Scientist: A bare tryptophan is what catches my eye on this target, a TIGR02757 family protein from a candidate bacterial phylum. It sits in a greasy patch of phenylalanines and leucines, with arginines and a lysine close by. The binder is a 69-residue miniprotein. Here are the two chains.

Target sequence: MAGFDPRRDAGAFAAFRYRFNRPRDLVAFCIATRDLLARHGTLEKCFLAGDGDGRGPIGPALERFVHAFLDADLREVFPRGRLSRGYRHLFPLPSAGGPCKRLHLFLRWVVRREPPDFGLWASVSPSRLLIPVDTHVENMSRAIGLTRRRSRTWRMVEEITRRLARIDPADPVKYDFALCHKRMSGDCRDRRDRVVCGPCGLRGVCRHWRGHRA

Starting binder: MRVDAILERFDEMVDEISEDADDDDRPYVEILRALVRYARRRPRDSSNDKDIENFIVNILLIISWLFFS

In silico complex, binder last:
């Protein structure tokens, strides 16, 4: 990444097409990353440069990290200065109010040291992370009372995470895997099911179980 | 810092992505596997190990975008 040259290396992406993205979006990502690595040395240092004393809420730090990529000089790829929809899609802004699942997932991977996470960013505390919310985490969280919100938003992400932090303030997102995988593994069908729900340790607080039992 | 452990966890992540991949995703899974092989073949010293870690961070950012939107 540090040695990326658009003219030499862009051909590697020539056949790339995925959803909203085209080869130029990957070239743009590589250019932005190369320039940030040249400026900061690592992406961890890039993140920390926008993170004040490292003790505040994660949202503002993520906002500035995302802006580092959105504000990169990409005129070689986007000569009129307007970023493609695909490139902007890579980098949702916390301030836009969406759940920003991919940013939280990325941070979880690089910050948390416990498997399956990588623990590559030692200078960021896991206590500051917000849980990446997908359909599985949302549905399970609503079922067991971690949220009453109906829309998958930044505020829902914060609410779920704050309630998990009451259990483990040092590592509030450690339950992400359990919440997501319980349905995927067949241990939760996201509905009342006597065979599956009978042995479930969460049935006492679960709205699927409690709502149908009498 | 244990680059071998990091690469092993990355292999596990790629295996999970591969199990869920459709035909449109398969060329990108093959690219991810090639990237791991490239990283494993690098000489092991403090400079190259740091470069491998940074490489994995960059790939994790791309993976979050491609496979977890």
């Amino acid at each position: 990444m540090a040695g990326f040259d658009p003219r030499r290396d862009a051909g590697a992406f020539a056949a790339f097409r995925y959803r909203f993205n085209r080869p130029r979006d990957l070239v743009a990502f590589c250019i932005a990353t190369r320039d940030l690595l040249a400026r900061h040395g690592t992406l961890e240092k890039c993140f920390l440069a926008g993170d004040g004393d490292g003790r505040g809420p994660i949202g503002p730090a993520l906002e500035r990290f995302v802006h580092a990529f959105l504000d990169a000089d990409l005129r070689e790829v986007f000569p009129r200065g307007r970023l493609s929809r695909g490139y902007r899609h890579l980098f949702p802004l916390p301030s836009a109010g969406g759940p920003c699942k991919r940013l939280h997932l990325f941070l979880r991977w690089v910050v948390r040291r416990e498997p399956p996470d990588f623990g590559l960013w030692a200078s960021v505390s896991p206590s500051r992370l917000l849980i990446p919310v997908d359909t599985h985490v949302e549905n399970m969280s609503r079922a067991i009372g971690l949220t009453r919100r109906r829309s998958r938003t930044w505020r829902m992400v914060e609410e779920i995470t704050r309630r998990l932090a009451r259990i483990d303030p040092a590592d509030p997102v450690k339950y992400d895997f359990a919440l997501c995988h319980k349905r995927m593994s067949g241990d939760c069908r996201d509905r009342r099911d006597r065979v599956v729900c009978g042995p479930c340790g969460l049935r006492g607080v679960c709205r699927h179980w409690r709502g149908h039992r009498a | 810092m244990r680059v071998d452990a990091i690469l092993e966890r990355f292999d596990e992540m790629v295996d999970e992505i591969s199990e869920d991949a459709d035909d449109d995703d398969r060329p990108y899974v093959e690219i991810l596997r090639a990237l791991v092989r490239y990283a494993r073949r690098r000489p092991r010293d403090s400079s190259n190990d740091k470069d491998i870690e940074n490489f994995i961070v960059n790939i994790l950012l791309i993976i979050s975008w491609l496979f977890f939107s």

Colleague: That tryptophan is Trp109 of the target. In the starting model the binder's Met13, Leu60, Ile63, Ser64 and Phe68 all lie against it. Most of the contact comes from the binder's helix 3, with helix 1 reaching the target's loop around Phe118. Bear in mind that the structures and the binding effects alike are computed, not measured, and may be wrong.

Scientist: The first step is on helix 1, Asp4 to Glu. The binder's Asp4 has no lasting contact with the target. Is binding impaired by that swap?

Colleague: No, the prediction has it preserved, about level with the start. Glu4 doesn't reach the target either. The charge is the same and the side chain only a little longer, so little should change. Asp4 stays in the working design.

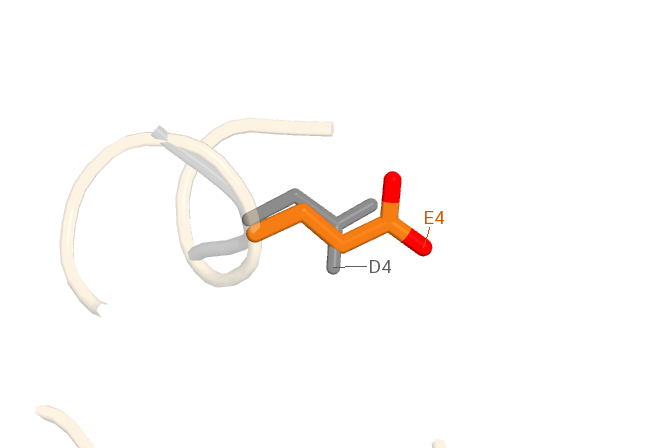
Close-up of Asp4 to Glu, with the old side chain in gray and the new one in orange; target residues would be blue, but none is close enough to be drawn. Here and below, any dashes link polar atoms that lie close in one sampled model; the text counts only contacts that most of the models share.

Scientist: Next is Leu61 to Tyr, in the middle of helix 3. Leu61 rests against Phe29, Phe69 and Phe106 of the target. How's binding affected by this one?

Colleague: Positively, by prediction, and it's a plain gain. Tyr61 keeps Phe29 and Phe106, gives up Phe69, and adds Phe91 and Leu103. Its side chain also hydrogen-bonds to the backbone of Leu90. Likely the ring suits the aromatic neighbors while the hydroxyl finds a polar partner. Nearby, the binder's Asn54 picks up Leu37, Thr42 and the backbone of Gly41, while Glu53 and Ile56 let go of Leu120. Tyr61 joins the working design.

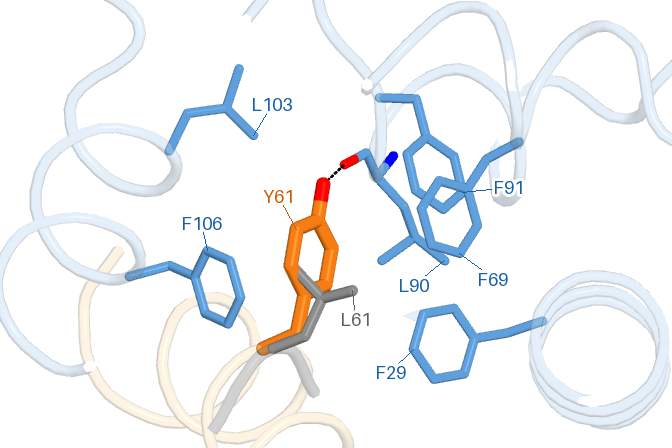
Close-up of Leu61 to Tyr, with the target's Phe29, Phe69, Leu90, Phe91, Leu103 and Phe106.

Scientist: Now a double step on helix 1: Arg9 to Tyr with Phe10 to Arg. Arg9 touches Pro115 and Phe118 of the target and hydrogen-bonds to the backbone of Asp117. Phe10 lies on Phe118. Would the pair be a gain or a loss for binding to the target?

Colleague: A loss, and a large one, as predicted. The model no longer places the binder with any confidence, so there are no new contacts to read. One plausible reason is that the pair puts a charge where a greasy ring met Phe118. The two swaps came together, so the blame can't be divided. Both are dropped.

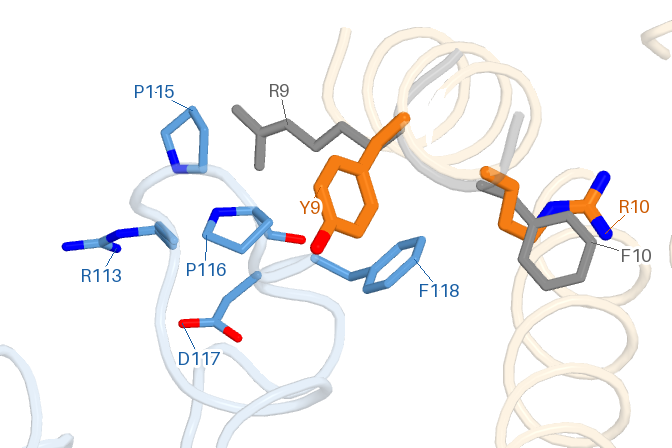
Close-up of Arg9 to Tyr and Phe10 to Arg, laid onto the earlier design's pose, with the target's Arg113, Pro115, Pro116, Asp117 and Phe118.

Scientist: Then Asn58 to Asp, on helix 3, where Asn58 meets Met1 and Thr33 of the target. I'd like to know whether this swap tends to improve or spoil binding to the target.

Colleague: It tends to spoil it, and the predicted drop is large. Again the binder has no trustworthy placement. Asn and Asp are nearly the same size, so the added negative charge is the likely culprit, in a spot with no positive partner among those contacts. Asn58 stays.

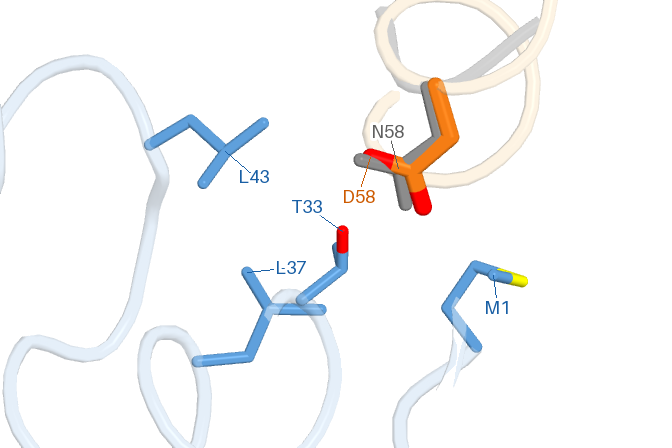
Close-up of Asn58 to Asp, with the target's Met1, Thr33, Leu37 and Leu43.

Scientist: Another double: Leu60 to Asp on helix 3, and Phe68 to Thr in the loop after it. Leu60 covers Phe106, Trp109 and Phe118 of the target. Phe68 sits on Leu105 and Trp109, and its backbone hydrogen-bonds to Lys101. Is binding impaired by the two together?

Colleague: Yes, badly impaired in the prediction, with the binding pose lost as well. Both swaps take greasy bulk away from the Trp109 region, and one adds a charge, which probably hurts. Which matters more can't be told from this pair. Neither is kept.

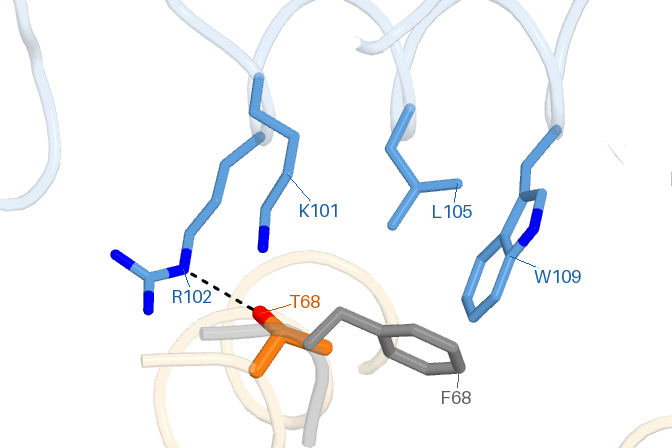
Close-up of Phe68 to Thr, with the target's Lys101, Arg102, Leu105 and Trp109.

Scientist: The same loop position again, now Phe68 to Tyr alone. Phe68 still has Leu105, Trp109 and that backbone bond to Lys101. How's binding affected?

Colleague: Positively, the predictions say, and plainly so. Tyr68 keeps Leu105 and Trp109, while its backbone bond moves from Lys101 to Arg102. The side-chain contacts are the same, so they don't really explain the gain. Tyr68 goes into the working design beside Tyr61.

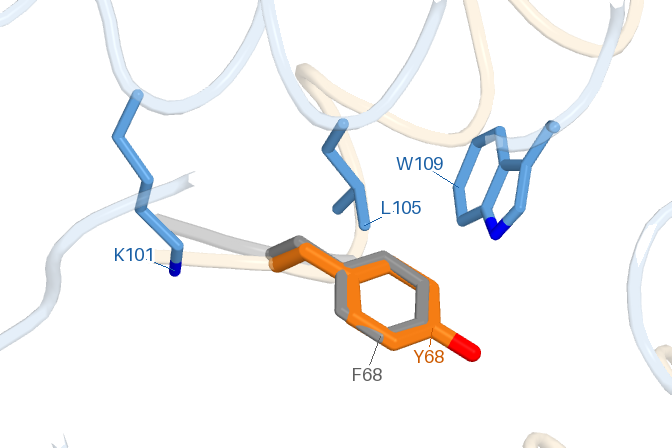
Close-up of Phe68 to Tyr, with the target's Lys101, Leu105 and Trp109.

Scientist: Back on helix 3, Val57 to Ala. Val57 nestles among Leu43, Phe106, Val110, Leu120 and Trp121 of the target. Would that be a gain or a loss for binding?

Colleague: A loss, by prediction, of plain size. Ala57 makes only faint contact with Leu43, Phe106, Val110 and Leu120, and none with Trp121. The binder's Arg2 gains a side-chain hydrogen bond to the backbone of Gly119, and Ile56 regains Leu120, but that doesn't seem to make up for it. Alanine is probably too small to fill the space. Val57 stays.

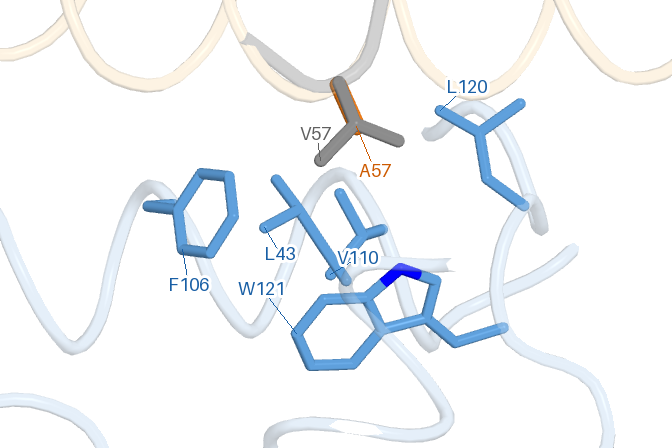
Close-up of Val57 to Ala, with the target's Leu43, Phe106, Val110, Leu120 and Trp121.

Scientist: Now Tyr61 to Phe. Tyr61 touches Phe29, Phe91, Leu103 and Phe106 of the target and hydrogen-bonds to the backbone of Leu90. Does this swap tend to improve or spoil binding to the target?

Colleague: It's predicted to spoil it, plainly though not drastically. Phe61 keeps all four greasy contacts but has no hydroxyl, so the bond to Leu90 goes, and that is the likely cost. Other hydrogen bonds disappear too: Asn54 to Gly41, and the backbone ones from Tyr68 and Ser69. Tyr61 is retained.

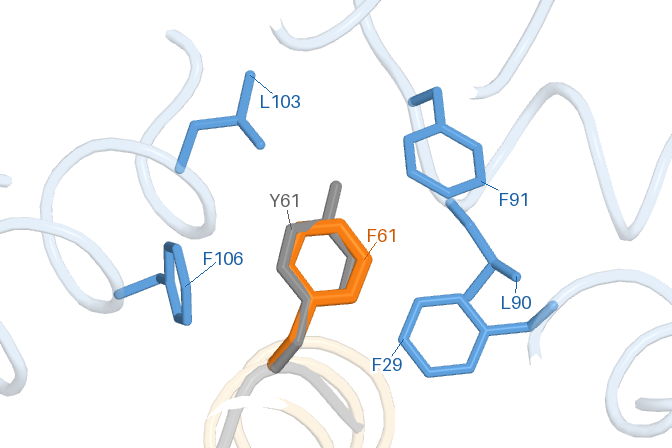
Close-up of Tyr61 to Phe, with the target's Phe29, Leu90, Phe91, Leu103 and Phe106.

Scientist: A double on helix 3: Asn54 to Glu with Asn58 to Ser. Asn54 touches Leu37 and Thr42 of the target and hydrogen-bonds to the backbone of Gly41. Asn58 touches Thr33. Is binding impaired?

Colleague: Not at all; it's predicted to be enhanced, by a plain margin. Glu54 keeps Leu37 and Thr42, and its side chain now hydrogen-bonds to the backbone of Leu43. Ser58 turns up against Phe29. Perhaps the longer Glu reaches a better partner and the small, neutral Ser fits easily, but the pair doesn't show which swap helps. Both enter the working design.

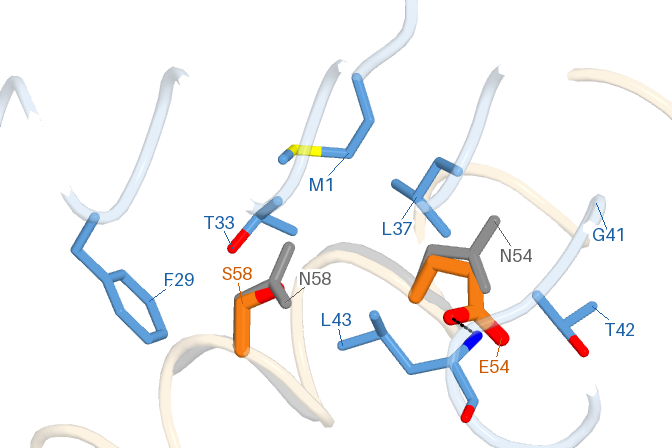
Close-up of Asn54 to Glu and Asn58 to Ser, with the target's Met1, Phe29, Thr33, Leu37, Gly41, Thr42 and Leu43.

Scientist: Next, Ala21 to Val in a loop, together with Ser58 to Asp. Ala21 doesn't touch the target; Ser58 rests on Phe29. How's binding affected by the pair?

Colleague: Negatively, and strongly so in the prediction. Val21 still touches nothing on the target. Asp58 leaves Phe29 for Met1, and the binder's Trp65 loses Pro92. A negative charge at 58 is the natural suspect, since Asn58 to Asp alone also fell far, though this pair doesn't isolate it. Ala21 and Ser58 remain.

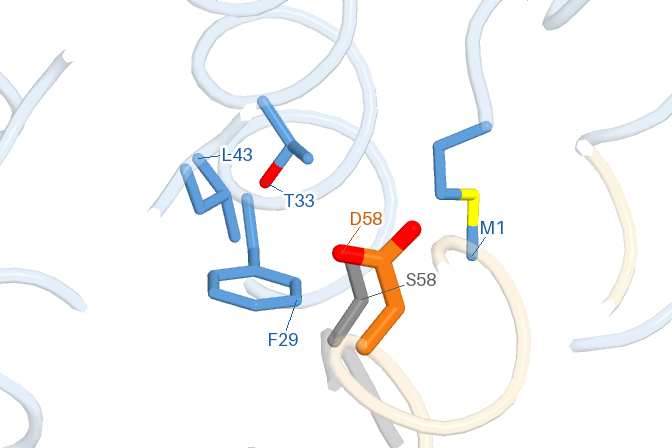
Close-up of Ser58 to Asp, with the target's Met1, Phe29, Thr33 and Leu43.

Scientist: Ala5 to Arg on helix 1, with Asp22 to Gly in a loop. Neither old residue meets the target. Would the two be a gain or a loss for binding?

Colleague: Neither one, as far as the predictions go. Arg5 and Gly22 don't meet the target either, which probably explains the level result. Arg9 does pick up a side-chain hydrogen bond to the backbone of Arg113, with no visible benefit. The working design is unchanged.

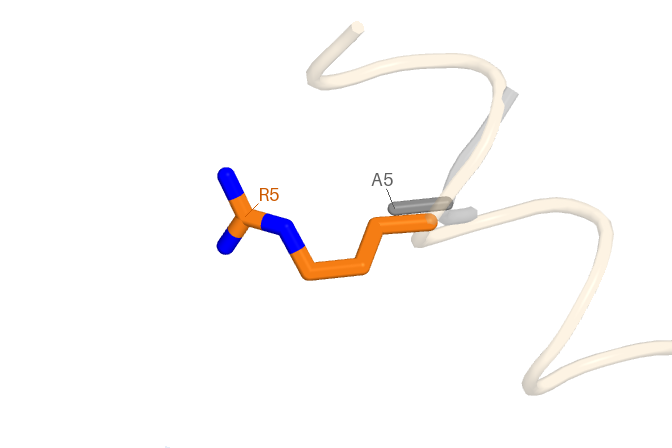
Close-up of Ala5 to Arg, where no target residue is close enough to be drawn.

Scientist: Then Arg9 to Phe by itself. Arg9 lies along Pro115, Pro116 and Phe118 of the target and hydrogen-bonds to the backbone of Asp117. Does it tend to improve or spoil binding?

Colleague: It tends to spoil it, with a large predicted loss. Phe9 holds on to Phe118 but loses both prolines and the bond to Asp117. Around it, Met13 loses Phe118, and Val57 loses Leu120 and Trp121, while Ile6 gains Phe118. A phenylalanine side chain can't make Arg's hydrogen bond, which is the likeliest reason. Arg9 stays.

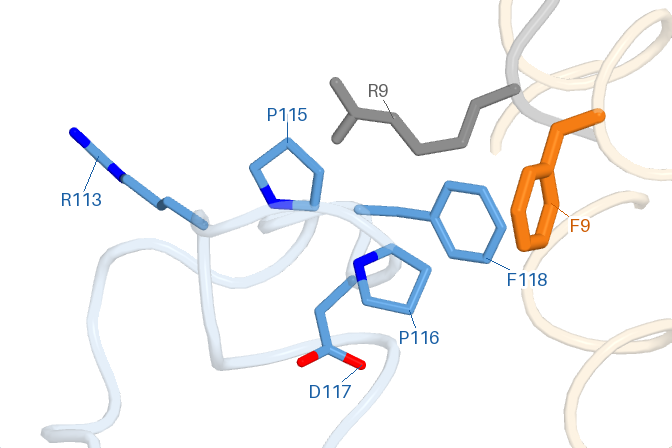
Close-up of Arg9 to Phe, with the target's Arg113, Pro115, Pro116, Asp117 and Phe118.

Scientist: Two swaps on helix 3: Ser58 to Asp and Ser64 to Met. Ser58 touches Phe29 of the target; Ser64 touches Arg102 and Trp109. Is binding impaired?

Colleague: Yes, severely, in the prediction, and the pose can't be trusted. Asp58 again brings a negative charge to a spot where it fared badly alone, so it may account for much of this. What Met64 would do by itself stays unknown. Both serines are kept.

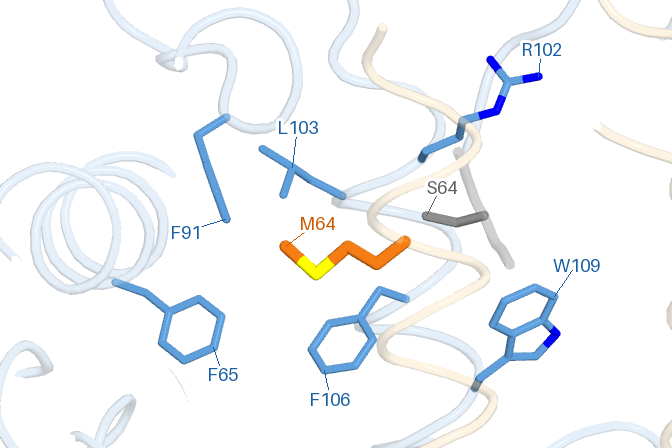
Close-up of Ser64 to Met, with the target's Phe65, Phe91, Arg102, Leu103, Phe106 and Trp109.

Scientist: Ile62 to Val, also on helix 3. Ile62 sits against Leu26 and Phe29 of the target. How's binding affected?

Colleague: It isn't, really, by prediction. Val62 keeps Phe29 and loses Leu26. The two side chains are both greasy and differ little in size, so a level result is reasonable. Ile62 stays.

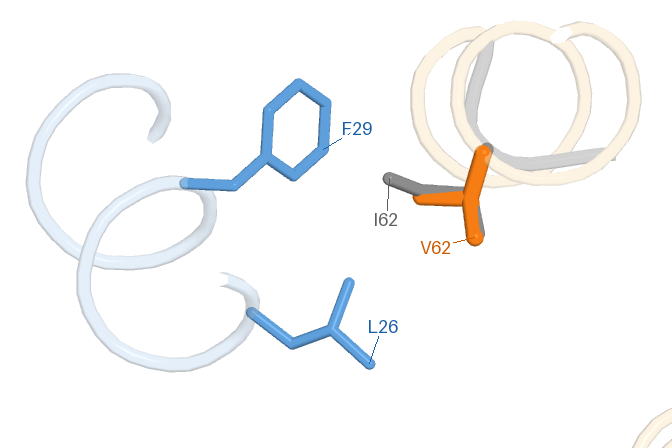
Close-up of Ile62 to Val, with the target's Leu26 and Phe29.

Scientist: The loop again: Tyr68 to Trp. Tyr68 touches Leu105 and Trp109 of the target, and its backbone hydrogen-bonds to Lys101. A gain or a loss for binding?

Colleague: A loss, the predictions say, and a plain one. Trp68 still covers Leu105 and Trp109, but the backbone bond to Lys101 is gone. The larger ring system may not fit without disturbing the loop. Tyr68 is kept.

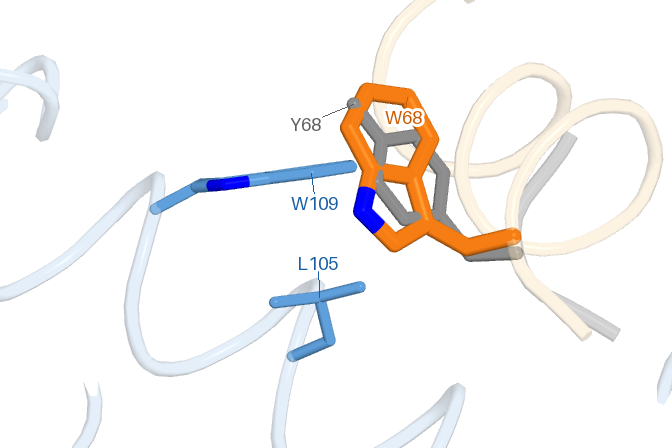
Close-up of Tyr68 to Trp, with the target's Leu105 and Trp109.

Scientist: On helix 2, Asp24 to Phe. Asp24 touches Tyr18 of the target. Does that swap improve or spoil binding?

Colleague: It seems to do neither, in the prediction. Phe24 touches Tyr18 as well. That shared contact may be why such a large change in character, from charged to aromatic, makes so little difference. Asp24 stays.

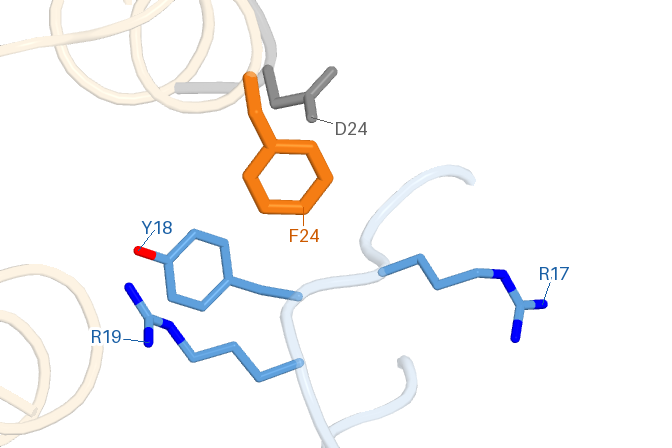
Close-up of Asp24 to Phe, with the target's Arg17, Tyr18 and Arg19.

Scientist: Helix 2 once more, Ile31 to Thr. Ile31 makes no lasting contact with the target. Is binding impaired?

Colleague: No, it's predicted to be preserved. Thr31 now touches Ala15, Arg2 gains a side-chain hydrogen bond to the backbone of Leu120, and Trp65 trades Pro92 for Phe20. These are small shifts, and they appear to cancel out. Ile31 stays.

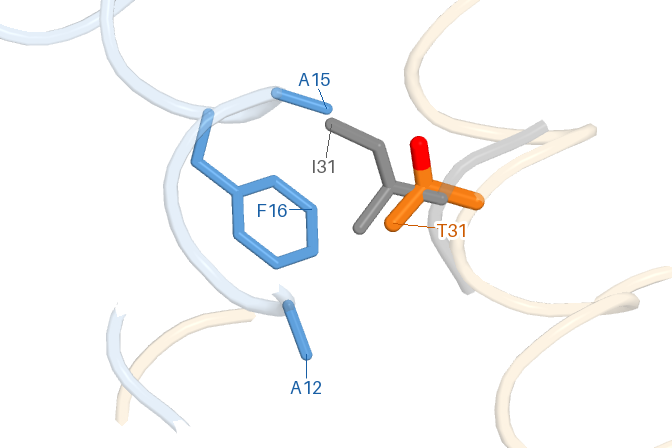
Close-up of Ile31 to Thr, with the target's Ala12, Ala15 and Phe16.

Scientist: And a helix 3 double, Tyr61 to Leu with Trp65 to Val. Tyr61 has Phe29, Phe91, Leu103, Phe106 and its bond to the backbone of Leu90. Trp65 touches His89, Leu90, Pro92 and Arg102, and its side chain also bonds to the backbone of Leu90. How's binding affected?

Colleague: Negatively, by a plain predicted margin. Leu61 keeps Phe29 and Phe106 and moves onto Phe65 and Phe69. Val65 keeps only Leu90, though its backbone bonds to Arg102. Both side-chain bonds to Leu90 are lost, along with two aromatic rings, which probably costs more than the new contacts return. The shares can't be separated. Tyr61 and Trp65 stay.

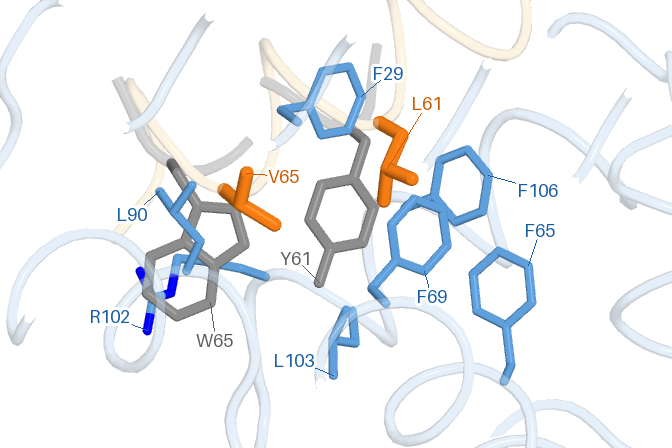
Close-up of Tyr61 to Leu and Trp65 to Val, with the target's Phe29, Phe65, Phe69, Leu90, Arg102, Leu103 and Phe106.

Scientist: So where does the working design end up?

Colleague: With four swaps from the start: Asn54 to Glu, Asn58 to Ser, Leu61 to Tyr and Phe68 to Tyr. It is the best of the series, and its predicted binding is far better than the starting design's.

Final design: MRVDAILERFDEMVDEISEDADDDDRPYVEILRALVRYARRRPRDSSNDKDIEEFIVSILYIISWLFYS

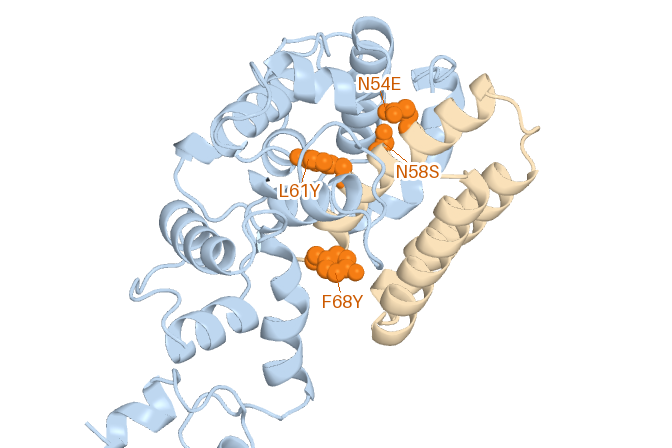
The whole final complex, with the target in pale blue, the binder in pale orange, and the side chains that differ from the start as orange spheres.

Scientist: What does this target want from a binder, then?

Colleague: The predictions favor a greasy, well-filled helix 3 with polar groups at chosen points. Position 61 wants a tyrosine: the ring for the target's phenylalanines, the hydroxyl for the backbone of Leu90. Phe there is predicted to be weaker, and so is Leu. Position 57 wants valine's bulk rather than alanine's. At 68, Tyr is favored over both Phe and Trp, for reasons the contacts only partly show.

On helix 1, position 9 wants arginine, beside the prolines and the backbone of Asp117; Phe alone costs a lot. At 54 and 58, Glu and Ser are favored as a pair, their shares unknown. Leu60, Phe10 and Trp65 look worth keeping for their contacts, but they were only changed alongside other residues.

The clearest thing to avoid is Asp at 58, which does badly alone and in both pairs that include it. Positions 4, 24, 31 and 62 each tolerate the one swap tried, so they are poor places to look for large gains with similar changes.